# Side-chain changes in a minibinder against PTS glucose transporter subunit IIA

A histidine lies on a strand amid the methionines and phenylalanines of this binding site, a polar ring in largely hydrophobic surroundings. It belongs to the target, PTS glucose transporter subunit IIA from Erysipelotrichaceae, for which a 65-residue helical minibinder was modelled.

Target sequence: MLNLFKKEIQICSPVAGRTQNIESVNDPMFSQKMMGDGIAISPSEGKFYAVESGVLSAFFPTMHAYGITCDNGVEILVHLGIDTVNANGNGFTSTKKQGDRIEKGDLIITVDLDNLKQTYDMTTMVVITNLNNKTIIKKNIDQNVTHSDTILTLK

Starting binder sequence: MKKYTEEEYKEKLEKFKAFKKKKTEGYSEEEKEKFFERLNNIVKMYFMFSMGFESVEEILEELEK

Backbone model:
């Protein structure tokens, strides 16, 4: 049936930047996929968006990471930079709260990227912490992307 | 609602414990402590999808040795 390919799930980039393999991240917890498989982005802008529609089921007080339980049951963690919990929320702002209903493309967190880059590697990780019986079938690696561009395809 | 069974939680915890042990072989006590702080932050993020903060602290204590 022609509709079989409509079961694919498109995960958008959280941020404008350049994609890279998760294995290249300078943090073994992510590069060895302890958090799950995924993709990384070297951000060129400081606005971070919802990668899928669902519930903002994890939103940390330091705003360095957020997690979405998607309507399709997939759980996705977006982690902004390496060791950025240590910024203690400095340079991060948001109008969102844990538990908020969100739609793909909604702004979640704004960061002062130029300032944070002086101290932190801001490589951002998008990892699938619960695949919900799906498989990653494509990663758009080594691409310049905006938040509207697909970076992972699941089926 | 809770997304994981007790067995699934235990399996994930054992994976983190094994990773901690392997990665810190030969580390000084100072290096282990720094690695553990980073690991705790990551483990917290992993379990927050399905547990409250208090329950995550119990998991972090179990991971700490």
């Amino acid at each position: 049936m022609l509709n079989l390919f409509k079961k694919e799930i498109q995960i958008c980039s959280p941020v404008a930047g350049r994609t890279q393999n998760i294995e290249s991240v300078n943090d073994p917890m992510f590069s060895q996929k302890m958090m799950g498989d995924g993709i990384a982005i070297s951000p060129s802008e400081g606005k971070f968006y919802a990668v899928e529609s669902g519930v903002l089921s994890a939103f940390f007080p330091t705003m360095h990471a957020y997690g979405i339980t998607c309507d399709n049951g997939v759980e996705i963690l977006v982690h902004l930079g390496i060791d950025t919990v240590n910024a203690n929320g400095n340079g991060f702002t948001s109008t969102k709260k844990q538990g908020d209903r969100i739609e793909k493309g909604d702004l979640i967190i704004t960061v002062d990227l130029d300032n944070l880059k002086q101290t932190y590697d801001m490589t951002t990780m998008v990892v699938i912490t619960n695949l919900n019986n799906k498989t990653i079938i494509k990663k758009n690696i080594d691409q310049n992307v905006t938040h509207s561009d697909t970076i992972l395809t699941l089926k | 609602m809770k997304k994981y069974t007790e067995e699934e939680y235990k399996e994930k915890l054992e994976k983190f414990k094994a990773f901690k042990k392997k990665k810190t072989e030969g580390y000084s006590e100072e290096e282990k402590e720094k690695f553990f702080e980073r690991l705790n932050n990551i483990v917290k993020m992993y379990f927050m999808f399905s547990m409250g903060f208090e329950s995550v602290e119990e998991i972090l204590e179990e991971l700490e040795k």

All structures, and whether each change helped or hurt binding, were computed and never checked by experiment. Each trial was built on the best design so far, called the baseline, and compared with it.

## K3F + F19W + L39S + F49L

In the starting binder, Lys3 had no stable contact, Phe19 lay against target Pro28, Met29 and Met34, and Leu39 touched Met29. Binder Phe49 rested on target strand residues including Ile68, Leu77 and Thr129. The predicted effect was strongly negative. The variant could not be placed reliably on the target, perhaps because several hydrophobic contacts had been disturbed at once.

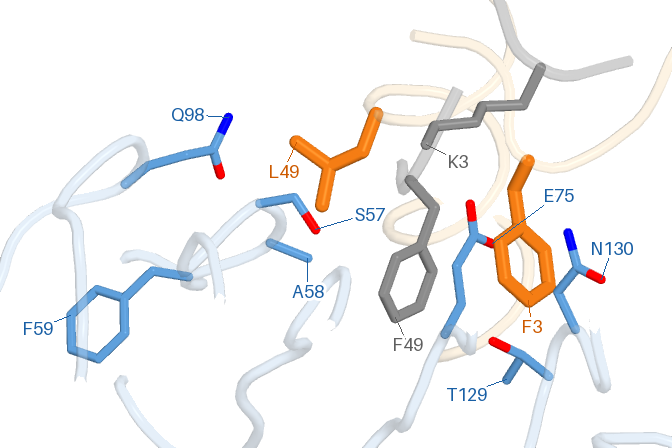
F49L and K3F, overlaid on the earlier pose near target Ala58, Glu75 and Thr129, with old side chains gray, new ones orange and target residues blue. Each close-up shows one of several predicted models, with close polar atoms joined by dashes; only those that persist from model to model count as bonds in the text.

## Y4F + F16L + R38Y + Y46F

Binder Tyr4 hydrogen-bonded to target Glu75, and Arg38 formed salt bridges with Asp27 and Asp83. The binder's Phe16 touched target Met29 and Met34, and its Tyr46 touched Met35 and Thr129. Together the changes had a large negative predicted effect, and no dependable pose emerged. Removing the positive charge beside two aspartates was a plausible cause, though it was not tested alone.

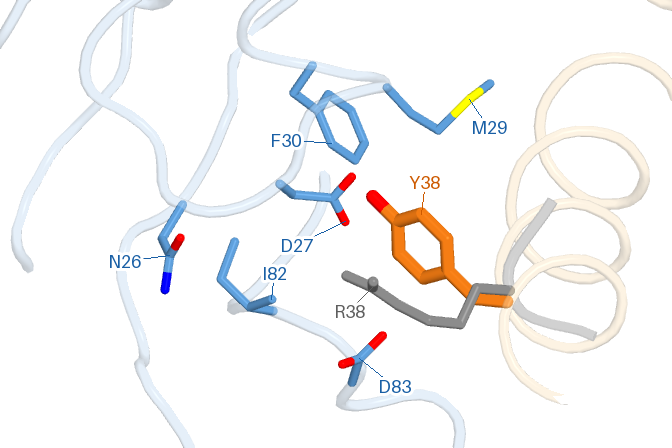
R38Y, overlaid on the earlier pose near target Asp27 and Asp83.

## M48T + F49N

On the binder's second helix, Met48 covered target Ala58 and Phe60, next to the broad strand contact of Phe49. Here the predicted effect was sharply negative, with the binding position left uncertain. Two small polar side chains were probably poor cover for this hydrophobic surface. The starting design remained the baseline.

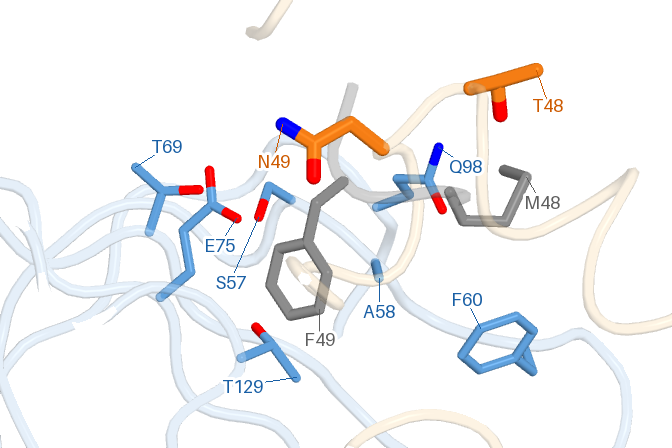
F49N and M48T, overlaid on the earlier pose near target Ala58, Phe60 and Thr129.

## I42L

Binder Ile42, midway along the second helix, sat against target Met29, Phe30 and Met35. The predicted effect was positive, and the variant became the baseline.

Leucine kept the same partners. Elsewhere, binder Lys12 gained a hydrogen bond to the backbone of target Met34, and Met45 reached His64 and Ala65, while the Tyr4 bond to Glu75 and the Met48 contact with Phe60 lapsed. Leucine branches farther from the backbone than isoleucine, which may have let the helix seat better.

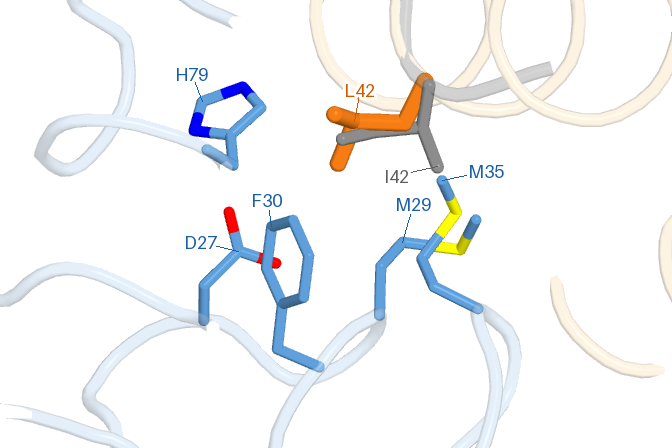
I42L among target Met29, Phe30, Met35 and His79.

## K2A + Y4F + K15E + K23Q

Binder Lys2 and Tyr4 had no persistent partners at this stage. On the first helix, Lys15 grazed target Met34 and Lys23 leaned on Pro28. The set had a positive predicted effect and was carried forward.

Binder Glu15 now packed against target Met34, Gln23 hydrogen-bonded to Gln32, and the unchanged Lys3 bonded to Thr69. Positions 2 and 4 remained uninvolved. Closer engagement of the first helix may explain the gain, although no change could be credited individually.

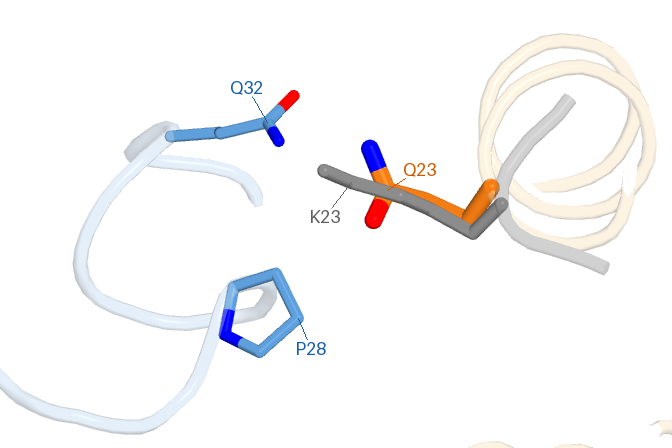
K23Q beside target Pro28 and Gln32.

## F19L + R38K

Binder Phe19 spanned target Pro28, Met29, Gln32 and Met34, while Arg38 paired with Asp27 and Asp83. These chemically conservative changes had a strongly negative predicted effect and were discarded.

Lysine preserved both salt bridges, but leucine reached only the two methionines. Binder Gln23 also lost its bond to target Gln32, and Leu42 its contact with Met35. The contacts pointed toward the missing aromatic ring, without excluding a cost from the lysine.

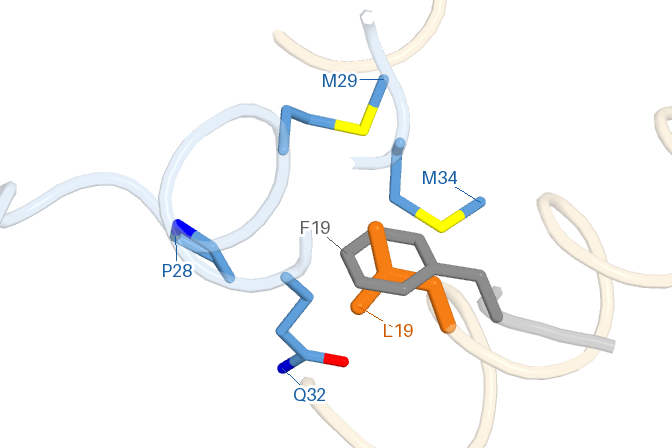
F19L facing target Pro28, Met29, Gln32 and Met34.

## E15G

The side chain of binder Glu15 lay along target Met34. Removing it had a negative predicted effect, so the glutamate stayed. Glycine scarcely reached the methionine, and binder Lys3 stopped packing against target Glu75. The loss probably reflected reduced coverage of Met34, and perhaps glycine's tendency to loosen helices.

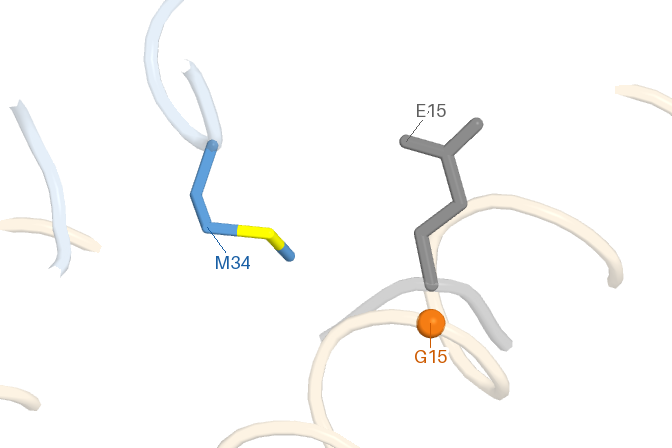
E15G next to target Met34.

## L39A + M45E + S50M

All three positions lay on the binder's second helix. Leu39 touched target Met29, Met45 spread over Phe60, His64, Ala65, Leu77 and His79, and Ser50 only brushed Glu75 and Thr129. The predicted effect was positive, giving a new baseline.

Binder Glu45 still packed against target Phe60 and His64, and it hydrogen-bonded to both His64 and His79. Ala39 retained the contact with target Met29, Met50 settled on Thr129, and binder Phe35 and Leu42 reached Pro28 and His79, respectively. A carboxylate accepting bonds from two histidines offered an attractive explanation, but its contribution was not separated from the others.

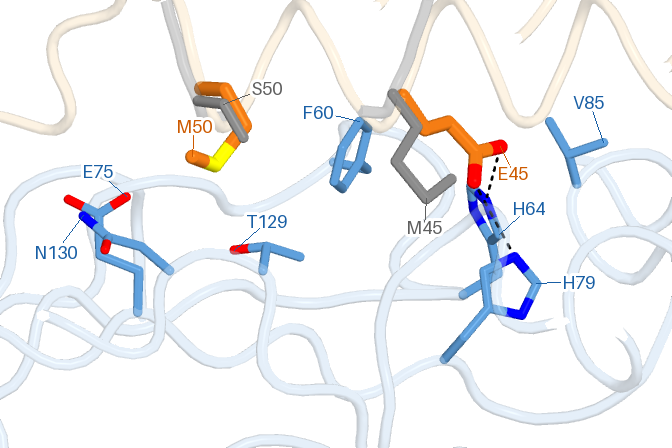
M45E and S50M near target Phe60, His64, His79 and Thr129.

## A39F + E45G

Binder Ala39 abutted target Met29, and Glu45 bridged the two histidines. A large negative predicted effect followed, and neither change was kept. Glycine lost the hydrogen bonds and hardly met target Phe60, while Phe39 found no partner beyond Met29. Binder Phe35, Met48 and Phe49 also lost contacts. Either the gap at 45 or crowding at 39 could have unsettled the helix.

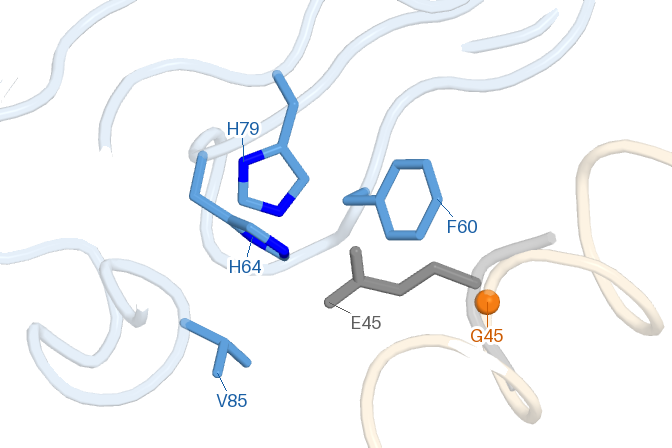
E45G opposite target Phe60, His64 and His79.

## Y46F + S55Y

Binder Tyr46 packed against target Met35 and Thr129, whereas Ser55, in a loop, had no lasting contact. For this pair the predicted effect was positive, and both changes entered the baseline.

Phe46 kept the same target neighbours, and Tyr55 acquired none, so the contacts did not explain the gain. Shedding a hydroxyl may have suited the nonpolar surroundings. The result also suggested that Y46F was not the main problem in the second trial.

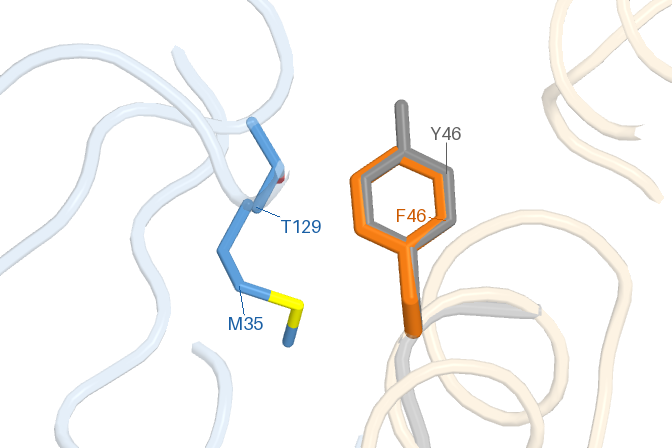
Y46F against target Met35 and Thr129.

## E6D + M48A + I59A

Of these binder residues only Met48 consistently touched the target, at Phe60. The predicted effect was essentially neutral, and the baseline stood. Ala48 made only glancing contact, binder Phe53 left target Ala58 and Gln98, and Met50 gained Glu75. A long side chain at 48 therefore appeared dispensable, which cast more suspicion on F49N in the third trial.

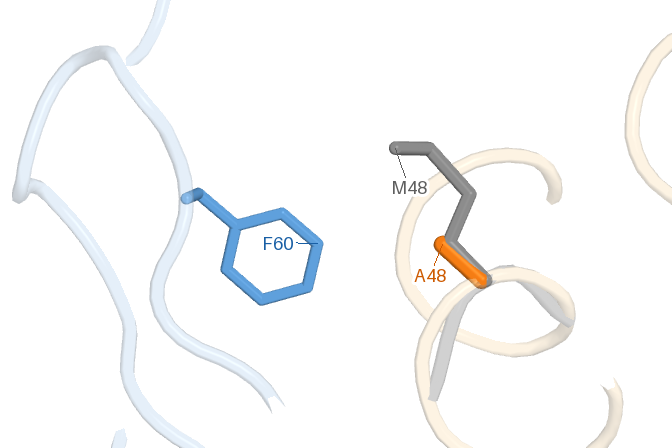
M48A beside target Phe60.

## L42F

Binder Leu42 was nested among target Met29, Phe30, Met35 and His79. Enlarging it had a strongly negative predicted effect, and leucine was retained.

The ring kept target Met29 and Phe30 but touched Asp27 in place of Met35 and His79. Nearby, binder Arg38, Ala39 and Asn41 lost their packing against target Asp83, Met29 and Val85, respectively. Phenylalanine seemed too bulky for the hollow and may have pushed this stretch of helix away.

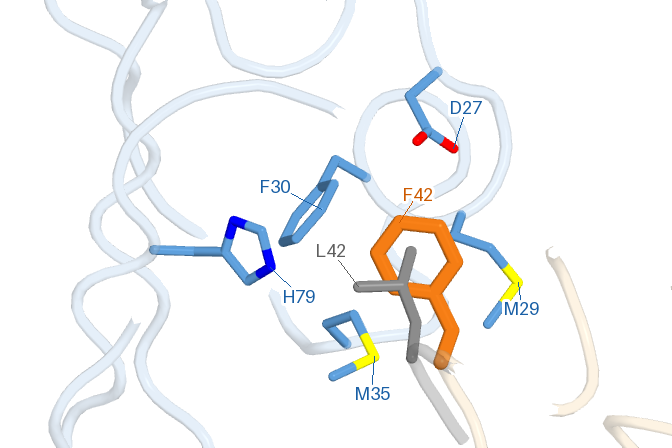
L42F among target Asp27, Met29, Phe30, Met35 and His79.

## E37K + M51A

Neither Glu37 nor Met51, both on the binder's second helix, had a regular partner on the target. The predicted effect was negative, and the pair was dropped. The replacements made no contacts either, yet binder Phe53 lost target Ala58 and Phe60. Any influence was presumably indirect, perhaps through the binder's own packing.

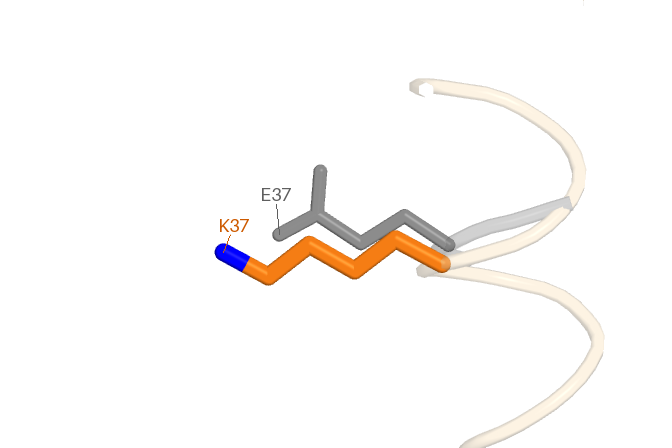
E37K, with no target residue near enough to be drawn.

## F19W + N41G + L42A

Binder Phe19 covered the patch around target Met29, Asn41 touched Val85, and Leu42 filled the hollow beside Phe30. In combination, the predicted effect was heavily negative, leaving the baseline in place.

Trp19 kept its predecessor's contacts and added a hydrogen bond to target Gln32. However, Gly41 lost Val85, Ala42 held only Met29, and binder Phe49 slipped off target Ile68 and Glu75. Emptying the hollow probably cost more than a new bond could repay.

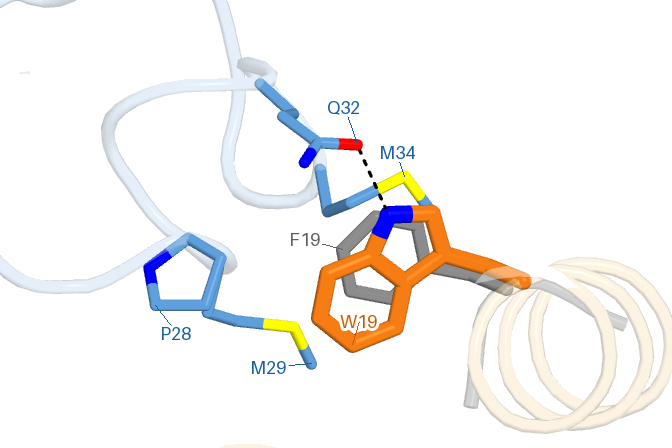
F19W over target Pro28, Met29, Gln32 and Met34.

## F19Y + F53M

Alongside Phe19, this trial altered binder Phe53, a loop residue lying on target Ala58, Phe59, Phe60 and Gln98. The predicted effect was negative, and both phenylalanines stayed. Tyr19 hydrogen-bonded to the backbone of target Met29 but gave up Gln32, and Met53 merely skimmed Gln98. Lost packing at the loop was a likely contributor.

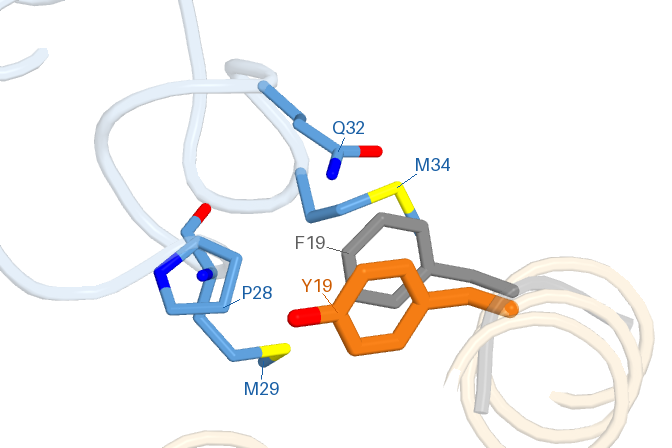
F19Y near target Pro28, Met29, Gln32 and Met34.

## F53L

Binder Phe53, with its contacts around target Phe60, was next changed alone. This gave a negative predicted effect and was not adopted. Like methionine, leucine managed only a marginal contact with target Gln98. The flat ring apparently reached a surface that these aliphatic side chains could not.

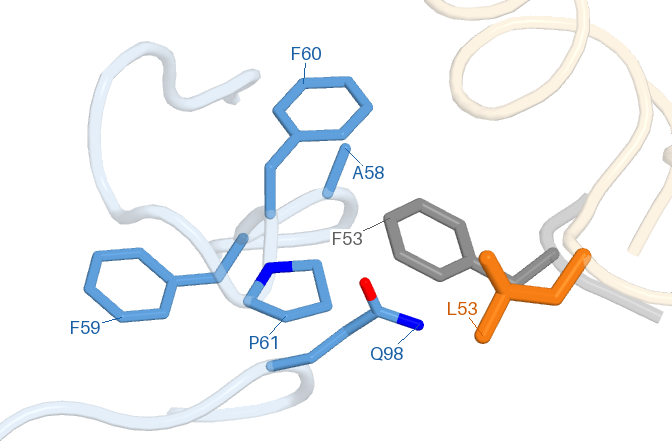
F53L near target Ala58, Phe59, Phe60 and Gln98.

## K3Y + K12W + R38N + L42I

Binder Lys3 formed a salt bridge with target Glu75, and Lys12 bonded to the Met34 backbone. Arg38 held the two target aspartates, and Leu42 occupied its hollow. The predicted effect was large and negative, so the set was rejected.

Trp12 preserved the backbone bond and packed against target Met34, but Tyr3 and Asn38 formed no salt bridges, and Ile42 touched only Met29 and Met35. Binder Glu45 also lost its bond to target His79. The missing charge pairs and the return to isoleucine probably both mattered.

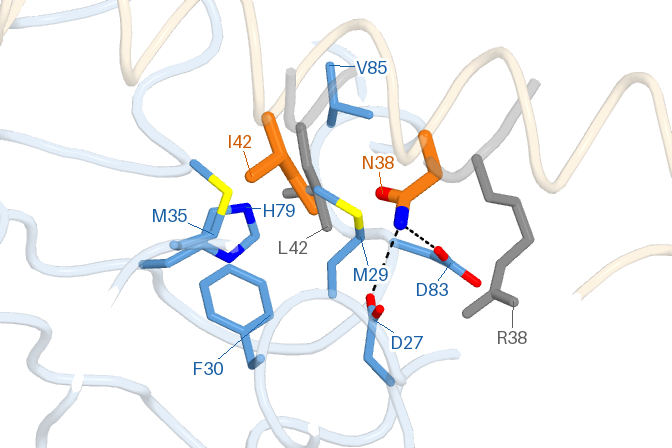
L42I and R38N near target Asp27, Met29, Phe30, Met35, His79 and Asp83.

## K21E + Q23K + E45I + F53E

Binder Lys21 had no stable contact, Gln23 bonded to target Gln32, Glu45 engaged the histidines, and Phe53 lay over the Phe60 patch. Overall the predicted effect was negligible, and the baseline was unchanged.

Lys23 kept the bond to target Gln32 and added Pro28, while Ile45 packed against Phe60, His64 and Leu77. Binder Phe16 gained target Met35, and neither new glutamate made contact. Added hydrophobic packing may have offset the losses, implying that neither Glu45 nor Phe53 was indispensable.

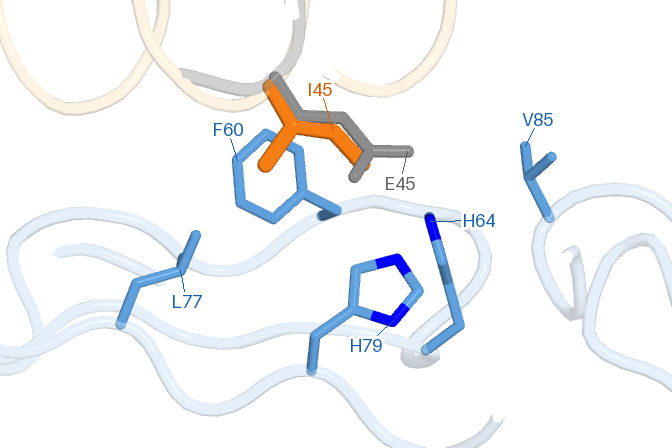
E45I among target Phe60, His64, Leu77 and His79.

## E45K

This change reversed the charge of binder Glu45, which hydrogen-bonded to target His64 and His79. The predicted effect was severely negative, and glutamate was kept.

Lysine touched only target Phe60, and binder Lys12, Asn41 and Leu42 lost contacts with Met34, Val85 and His79, respectively. Since isoleucine had been tolerated in combination, lost hydrogen bonds were probably not the whole cause. A positive charge seemed ill suited to this partly hydrophobic site between histidines.

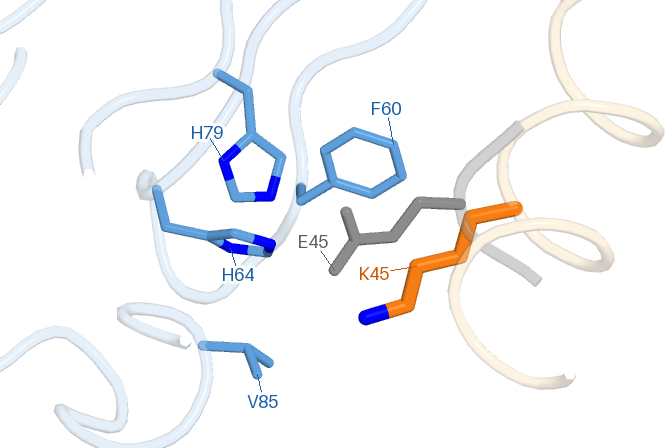
E45K facing target Phe60, His64 and His79.

## The resulting design and what the target favors

The best design was the baseline reached with Y46F + S55Y, which also carried K2A + Y4F + K15E + K23Q + L39A + I42L + M45E + S50M. Its interface was modelled with confidence, and its predicted binding was far better than that of the start.

Final binder sequence: MAKFTEEEYKEKLEEFKAFKKKQTEGYSEEEKEKFFERANNLVKEFFMFMMGFEYVEEILEELEK

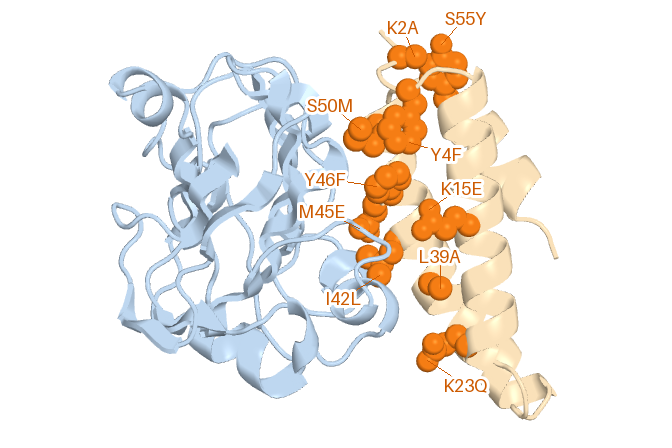
The final complex, with the target pale blue, the binder pale orange and side chains that differ from the start shown as orange spheres.

The predictions favored an interface carried mainly by the binder's second helix. Position 42 called for leucine, which suited the hollow at target Met29, Phe30 and Met35 better than isoleucine or phenylalanine. Position 45 did well with glutamate facing target His64 and His79, with isoleucine a possible alternative. The best design also placed binder Phe46 on target Met35, Phe49 on the strands around Leu77, and Arg38 between Asp27 and Asp83, although these positions were varied only in groups.

Around that core, the predictions favored phenylalanine at binder position 19, again on grouped evidence, and a side chain at 15 long enough to reach target Met34. Phenylalanine was preferred to leucine at 53, while position 48 appeared forgiving. They argued against glycine at 15, an aromatic ring at 42 and lysine at 45, and, less directly, against shrinking the side chains at 42 and 49 or removing the positive charge at 38.